User: An arginine on a helix of the oxidoreductase YusZ, from Paenibacillus larvae, stands out at a largely hydrophobic site. How does this nanobody meet it?

Target: MEVNFFGTVAVTKEVLPFMREQGRGKIVLISSISGRVGFPSLAPYAASKFALEGFAESLRHEASPLGIDIILIEPGPFQTGIWEKSISSAQDRIAHSCLKKETARLEKEIRKSAASAGNPMDVIEILLQSLRAKHPKLRYTVGKGIRPTLAAKAFFPWRSFEKIVQRMLSKD

Starting nanobody: QLQLVESGGGLVQAGGSMRLSCAASGSASTVLSGWHRQAPGKQRELVAAIFGSYKDYDDSVKGRFTISRDNTKNTVYLQMNSLKVEDTAVYYCARLPLLGVLVLYWGQGTQVTVSS

Predicted complex (target, then binder):
């Protein structure tokens, strides 16, 4: 199991008592479509994300009566990597810069670095949607093709779905 | 622990303006900062959020409210203009720090009352 999963669980368990006392809270976990669907060459990553999905689902049953929202954001692979890199970059530049005019250039640089695979602002927009919701869903997907892929896995028998995945990957 | 203190609330007449401040201590890194409000008998709702230069607003406050940030003071502001009676609420500062997981932290809240 990846260290990131156990670290995530540990931090979550540390904050729950404080939120329980307040009778309110939101915990947002960044998962992936790889927590819902296994792809070749991603087995250890997918295992850690599947574990995170199970953890969040189980915890939500316990947390919701206490007024605590457990929320999963499920980006596609490119959005997940770009999101994490862009957040770190944005925080570092904001922390080191006291100049307000640097904020516009920072946003432009984030968008440029994400251009080849996706826009990290898509993850931020979905995060904001989840925070705005009065009764947030457990899961919010981000990215093109994610929802059809999940629907295909749910609808087709495994052999049929396996063939679909194999065809997608052999096309490049 | 991240500690958040809101200030700047009070009573204002409709059409007036007010600026809320939220100072943070403890945590150095915040991914997303925002303001929520809760009117009597209502659920808490997000009214404004800021990430870098990106700003997002609830439709009910667009054009009237402006969120901004001063990193040197670790403070986030909400400038509220053209206030309406329906803006009456307790306003809560919220921060979403990077701690390996995204946890939403709240301040104690500051009352804003808009009289007609």
């Amino acid at each position: 199991m990846e260290v990131n999963f156990f670290g995530t669980v540990a931090v979550t368990k540390e904050v729950l008592p404080f939120m329980r006392e307040q009778g309110r809270g939101k915990i947002v976990l960044i998962s992936s479509i790889s927590g819902r669907v296994g792809f070749p060459s991603l087995a250890p990553y997918a295992a850690s994300k599947f574990a995170l999905e199970g953890f969040a689902e189980s915890l939500r049953h316990e947390a919701s009566p206490l007024g605590i929202d457990i929320i999963l954001i499920e980006p596609g692979p490119f959005q997940t990597g770009i999101w994490e890199k862009s957040i770190s970059s944005a925080q570092d530049r904001i922390a080191h810069s006291c100049l307000k005019k640097e904020t516009a250039r920072l946003e432009k640089e984030i968008r440029k670095s994400a251009a080849s695979a996706g826009n990290p602002m898509d993850v931020i927009e979905i995060l904001l949607q989840s925070l705005r919701a009065k009764h947030p869903k457990l899961r919010y997907t981000v990215g093109k093709g994610i929802r059809p892929t999940l629907a295909a896995k749910a609808f087709f028998p495994w052999r049929s779905f396996e063939k679909i995945v194999q065809r997608m990957l052999s096309k490049d | 622990q991240l500690q958040l203190v809101e200030s700047g609330g009070g009573l204002v007449q409709a059409g007036g303006s007010m600026r809320l401040s939220c100072a943070a201590s403890g945590s150095a890194s915040t991914v997303l900062s925002g303001w929520h409000r809760q009117a009597p008998g209502k659920q808490r709702e997000l009214v404004a959020a800021i990430f870098g230069s990106y700003k997002d607003y609830d439709d009910s406050v667009k054009g009237r409210f402006t969120i901004s940030r001063d990193n040197t003071k670790n403070t986030v502001y909400l400038q509220m203009n053209s206030l309406k009676v329906e803006d009456t609420a307790v306003y809560y500062c919220a921060r979403l720090p990077l701690l390996g997981v995204l946890v939403l932290y709240w301040g104690q809240g500051t009352q804003v009352t808009v009289s007609s």

Advisor: Every structure and outcome here comes from prediction, with no binding measured. Numbering runs sequentially along each chain, without an antibody scheme.

That arginine is target Arg132, which forms a salt bridge with binder Asp56. Nearby, the binder's CDR2 aromatics cover target Met121 and Ile124. CDR3 lies along a target strand, where binder Leu102 and Leu104 make backbone hydrogen bonds to Val28 and Lys26, respectively.

User: What does replacing binder Leu104 with Gln do?

Advisor: Leu104 rests against target Lys26 as well as bonding to its backbone. Predicted affinity holds steady, so the start remains the running best. Gln keeps both interactions, suggesting that this side chain need not be hydrophobic.

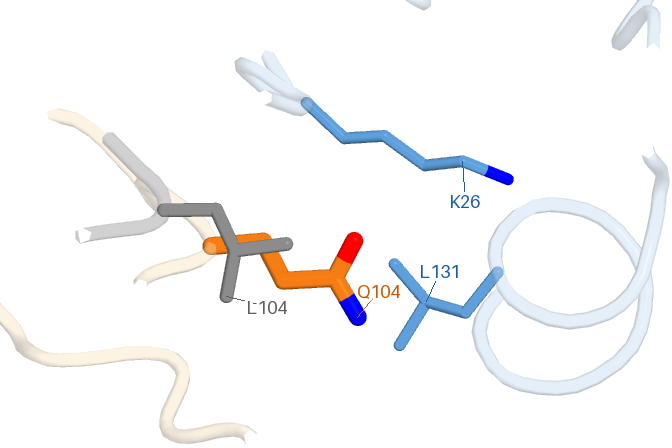
Leu104 to Gln beside target Lys26 and Leu131, with the old side chain gray, the new one orange and target residues blue. The close-ups each come from a single predicted structure, whose polar contacts are dashed; a bond that most other predictions lack is treated as absent in the text.

User: And Leu32 to Met, in CDR1?

Advisor: Leu32 touches target Leu128. This candidate scores about level with the running best and is set aside. Met also reaches target Leu127, but binder Val103 loses target Met19, which may offset the gain.

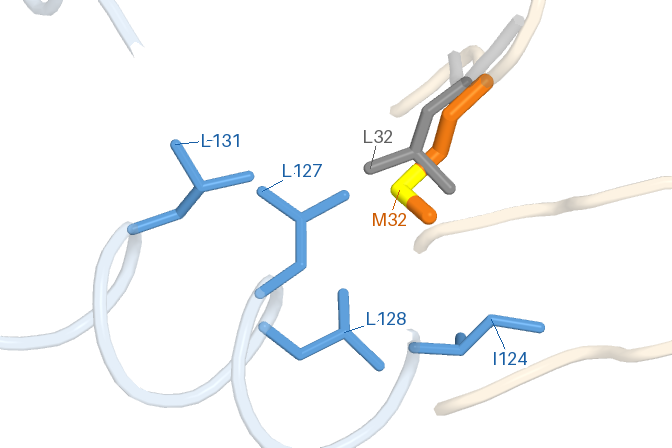
Leu32 to Met beside target Leu127 and Leu128.

User: What about Leu104 to Lys?

Advisor: This again replaces the leucine against target Lys26, and it is predicted to weaken binding. The binder cannot be placed reliably, so its contacts are unknown. Repulsion between the lysines is plausible, given that neutral Gln is tolerated.

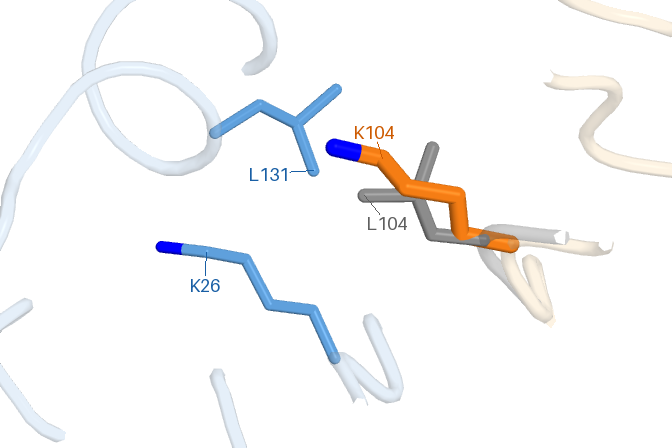
Leu104 to Lys near target Lys26 and Leu131.

User: How does Tyr54 to Thr fare?

Advisor: Tyr54, in CDR2, covers target Met121 and Ile124. The prediction hardly moves, and Tyr stays. Thr keeps Met121, gives up Ile124 and hydrogen bonds to target Arg111, perhaps an even trade of packing for a polar contact.

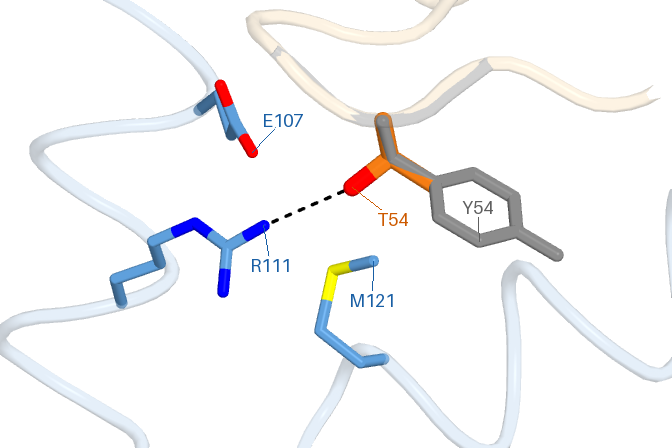
Tyr54 to Thr near target Arg111 and Met121, with the old binder laid onto the new pose.

User: Suppose Asp56 to Trp comes with Leu102 to Trp.

Advisor: Asp56 pairs with target Arg132 and touches Leu128, while Leu102 sits on target Val28 and Ile30. The candidate comes out behind in the prediction, with no dependable pose. Losing the salt bridge or crowding the strand could be responsible, but the effects cannot be separated.

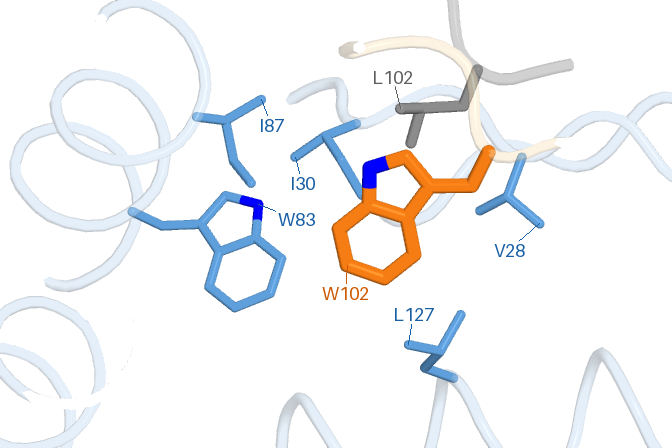
Leu102 to Trp among target Val28, Ile30, Trp83 and Leu127.

User: What happens with Leu104 to Val?

Advisor: Leu104 is still the partner of target Lys26. Predicted affinity falls, and the binder's placement is uncertain. Val is shorter than Leu or Gln and branches next to the backbone, so the position may need reach as well as a neutral side chain.

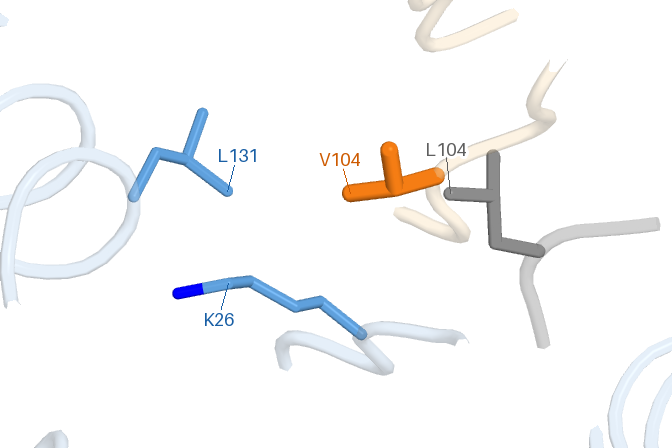
Leu104 to Val beside target Lys26 and Leu131.

User: And Thr30 to Ser together with Tyr54 to Pro?

Advisor: Thr30, in CDR1, only grazes target Gln91, while Tyr54 lies on Met121 and Ile124. The pair scores below the running best and yields no trustworthy arrangement. Proline might distort CDR2, though neither replacement is tested alone.

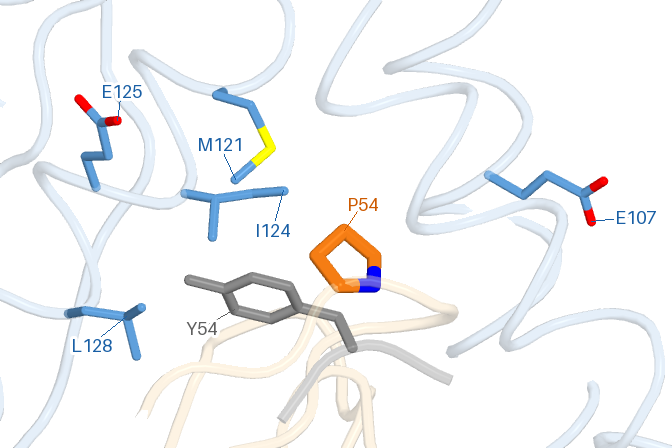
Tyr54 to Pro near target Met121 and Ile124.

User: What does Val101 to Pro do?

Advisor: Val101, in CDR3, contacts target Thr8, Val11 and Leu29. Predicted affinity rises sharply, and this becomes the running best. Pro keeps Thr8 and Val11 but not Leu29, and binder Leu98 loses target Gln91, so the contacts do not explain the gain. Proline restricts the backbone and may hold the loop in shape for the adjacent strand pairing.

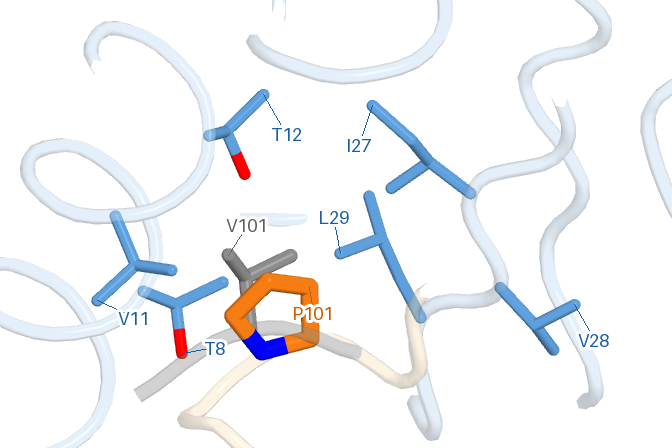
Val101 to Pro beside target Thr8, Val11 and Leu29.

User: With Pro101 in place, what about Leu32 to Ile?

Advisor: Leu32 leans on target Leu128. The replacement is predicted to weaken binding and is dropped. Ile shifts to target Leu127, while target Arg132 loses a hydrogen bond to the backbone of binder Leu46 and a salt bridge to binder Asp58. The altered branching may nudge the binder away from those interactions.

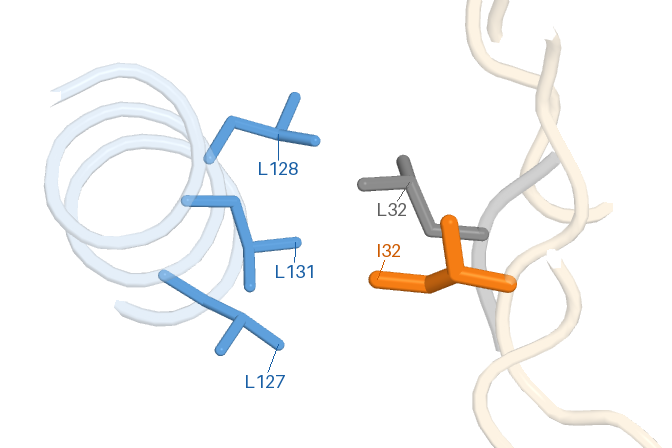
Leu32 to Ile near target Leu127, Leu128 and Leu131.

User: How about Ser29 to Phe?

Advisor: Ser29, in CDR1, has no consistent contact with the target. The candidate comes out ahead in the prediction, so Phe29 is carried forward. Its ring lies against target Ala90 and Ile94, and binder Leu32 picks up target Leu127. Covering more hydrophobic helix surface probably accounts for the gain.

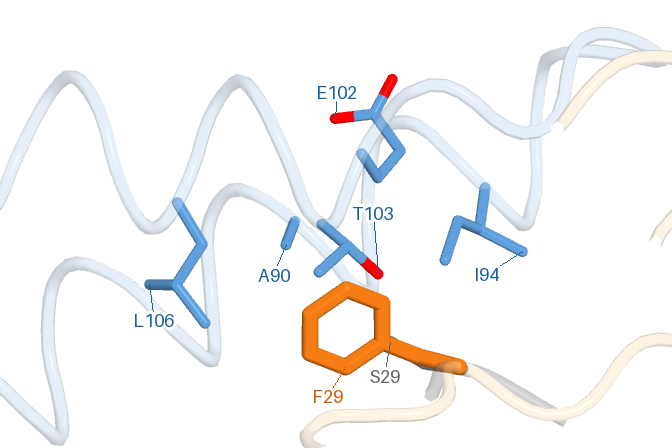
Ser29 to Phe beside target Ala90 and Ile94.

User: What if Phe51 to Tyr is combined with Pro97 to Val?

Advisor: Phe51, in CDR2, touches target Met121 and Ile124, while Pro97, in CDR3, has no stable partner. The pair scores above the running best, and both are kept. Tyr adds target Pro120, while Val makes no lasting contact. Binder Leu32 trades target Leu127 for Ile124, binder Leu99 gains target Val11, and binder Val103 loses target Val15. Either broader aromatic contact or a resettled CDR3 could be the cause.

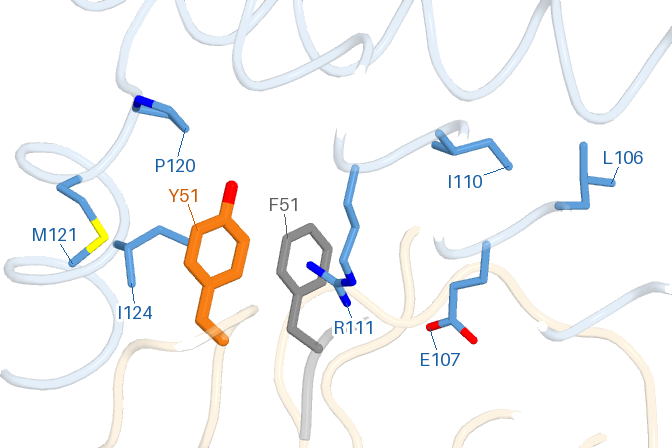
Phe51 to Tyr near target Pro120, Met121 and Ile124.

User: And Gly52 to Asn?

Advisor: Gly52, in CDR2, makes no regular contact with the target. Predicted binding is essentially unchanged, so Gly stays. Asn finds no partner either, which likely explains the indifference.

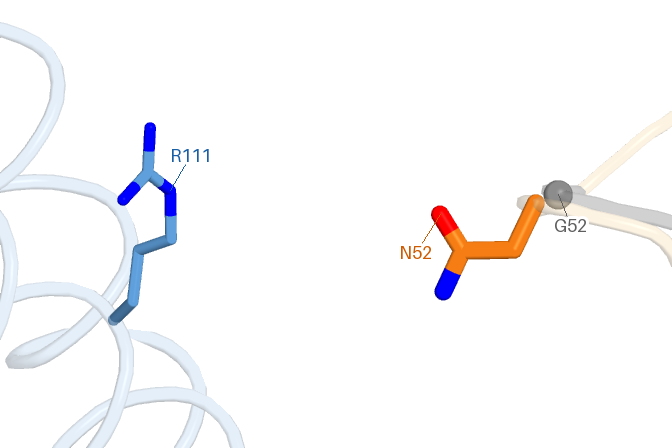
Gly52 to Asn near target Arg111.

User: What comes of Asp56 to Glu?

Advisor: Asp56 touches target Leu128 and pairs with Arg132. Predicted affinity falls, and Asp is retained. Glu preserves both contacts, but the backbone of binder Leu46 loses its hydrogen bond to Arg132. The extra methylene may hold the arginine in a less useful position, even though the charge is the same.

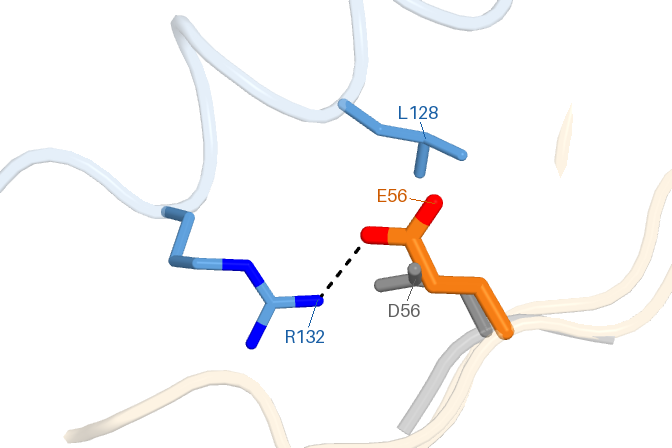
Asp56 to Glu beside target Leu128 and Arg132.

User: How does Leu32 to Ile fare on the present running best?

Advisor: Leu32 now touches target Ile124 and Leu128. The candidate scores about level and is not adopted. Ile keeps both and adds Leu127; binder Leu96 gains target Leu131, while binder Tyr51 loses target Pro120. The Arg132 interactions survive here, which may be why the earlier penalty disappears.

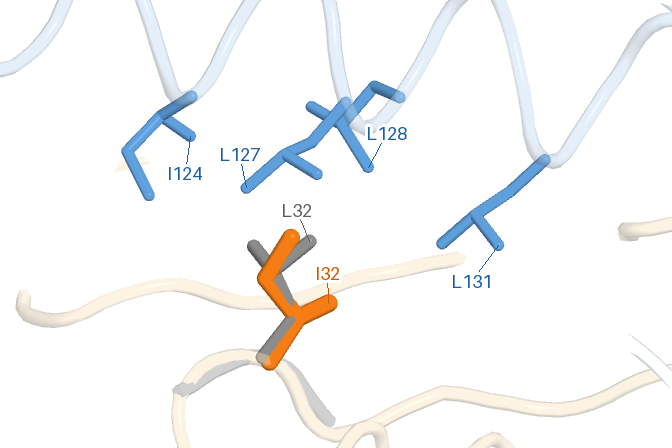
Leu32 to Ile among target Ile124, Leu127 and Leu128.

User: What about Gly52 to Asn along with Leu98 to Gln?

Advisor: Gly52 has no steady partner, and Leu98, in CDR3, touches target Ile87. The prediction is roughly a tie, so neither is kept. Asn now meets target Arg111, and Gln reaches both Ile87 and Gln91, while binder Gln43 loses target Lys134. These added contacts seem to bring little net benefit.

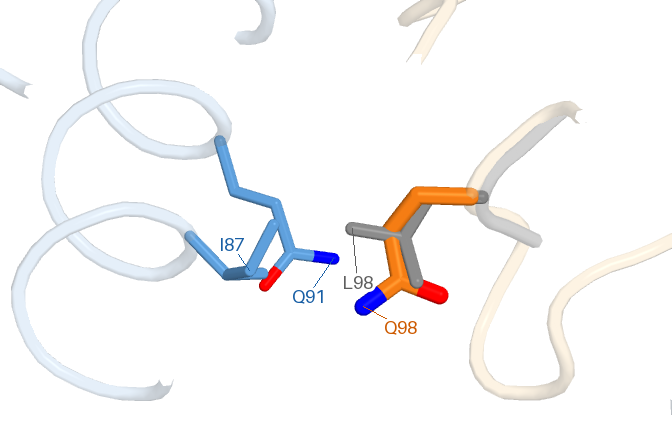
Leu98 to Gln beside target Ile87 and Gln91.

User: And Gly52 to Thr?

Advisor: Starting from the same unengaged glycine, predicted affinity stays about where it is, and so does the running best. Thr makes no stable contact. Binder Val31 and Gln43 lose target Trp83 and Lys134, respectively, apparently at little cost.

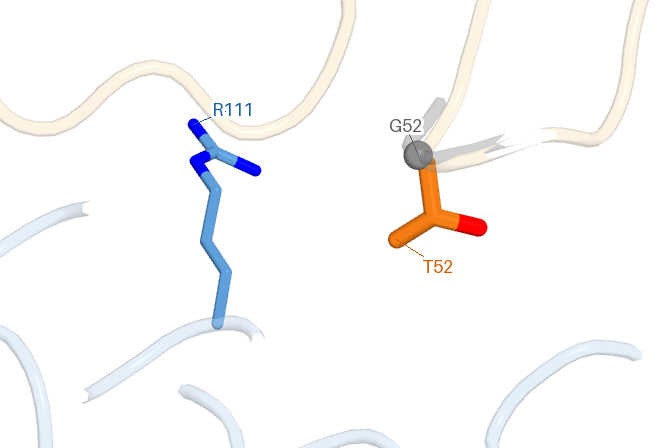
Gly52 to Thr near target Arg111.

User: What does Leu99 to Gln do?

Advisor: Leu99, in CDR3, rests on target Val11. The candidate comes out even in the prediction, and Leu stays. Gln keeps that contact, which suggests the spot is exposed enough to accept a polar group.

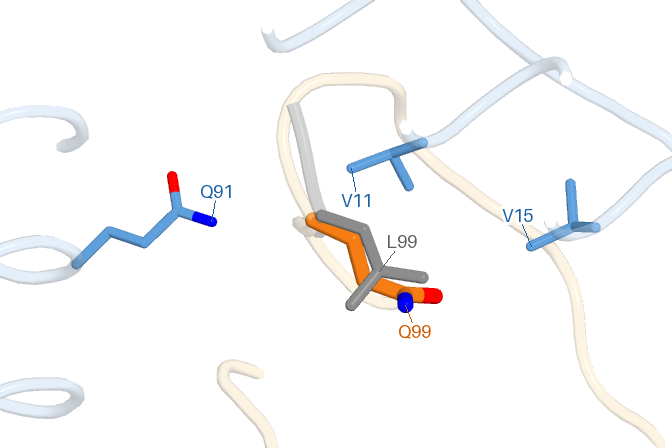
Leu99 to Gln near target Val11, Val15 and Gln91.

User: And Leu99 to Met?

Advisor: This replaces the same leucine on target Val11, with no clear change in predicted binding, so it is not kept. Met also reaches Val11, while binder Gln43 loses target Lys134. Side chains of similar length appear interchangeable here.

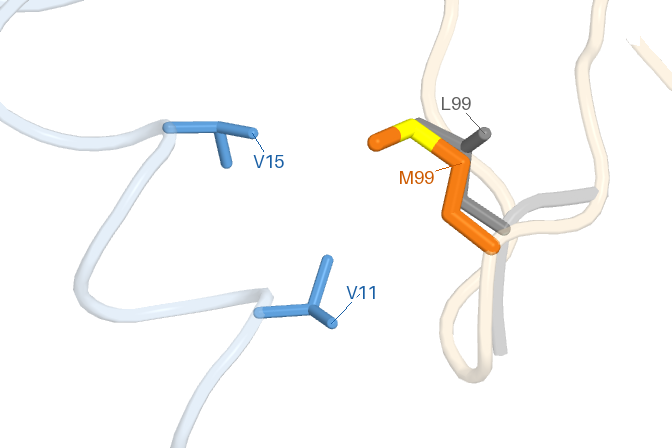
Leu99 to Met beside target Val11 and Val15.

User: Which design is best overall?

Advisor: It carries Val101 to Pro, Ser29 to Phe, Phe51 to Tyr and Pro97 to Val. It scores far above the start, and its interface is predicted with confidence.

Final nanobody: QLQLVESGGGLVQAGGSMRLSCAASGSAFTVLSGWHRQAPGKQRELVAAIYGSYKDYDDSVKGRFTISRDNTKNTVYLQMNSLKVEDTAVYYCARLVLLGPLVLYWGQGTQVTVSS

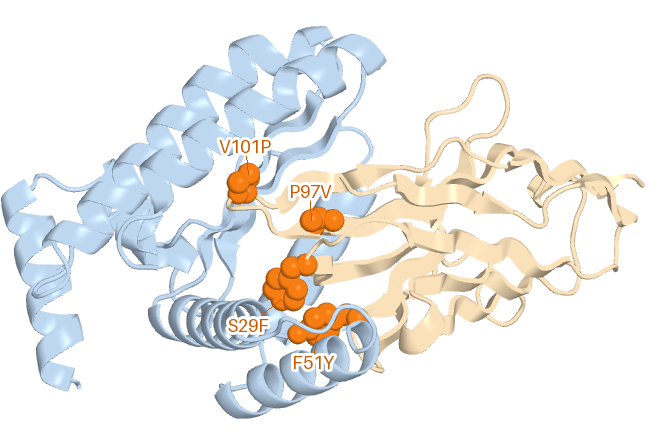
The final complex, with the target pale blue, the binder pale orange and side chains that differ from the start as orange spheres.

User: So what does this target want from a binder?

Advisor: The predictions favor a CDR3 that pairs its backbone with target Lys26 and Val28 through binder Leu104 and Leu102, preceded by Pro101 against target Thr8 and Val11. Position 104 accepts Leu or Gln, both neutral and of similar reach.

On the helices, they favor hydrophobic cover: binder Phe29 on target Ile87, Ala90 and Ile94, and an aliphatic residue at 32 against target Leu128. Binder Tyr51 over target Pro120, Met121 and Ile124 is favored in company with Val97, their shares unresolved. Around target Arg132, they favor the binder's short Asp56, supported by Asp58 and the Leu46 backbone.

The predictions argue against Lys or Val at 104, Glu at 56, the paired tryptophans at 56 and 102, and Ser30 combined with Pro54. Ile32 is neutral or harmful depending on its surroundings, and the replacements tried at 52, 98 and 99 make little predicted difference.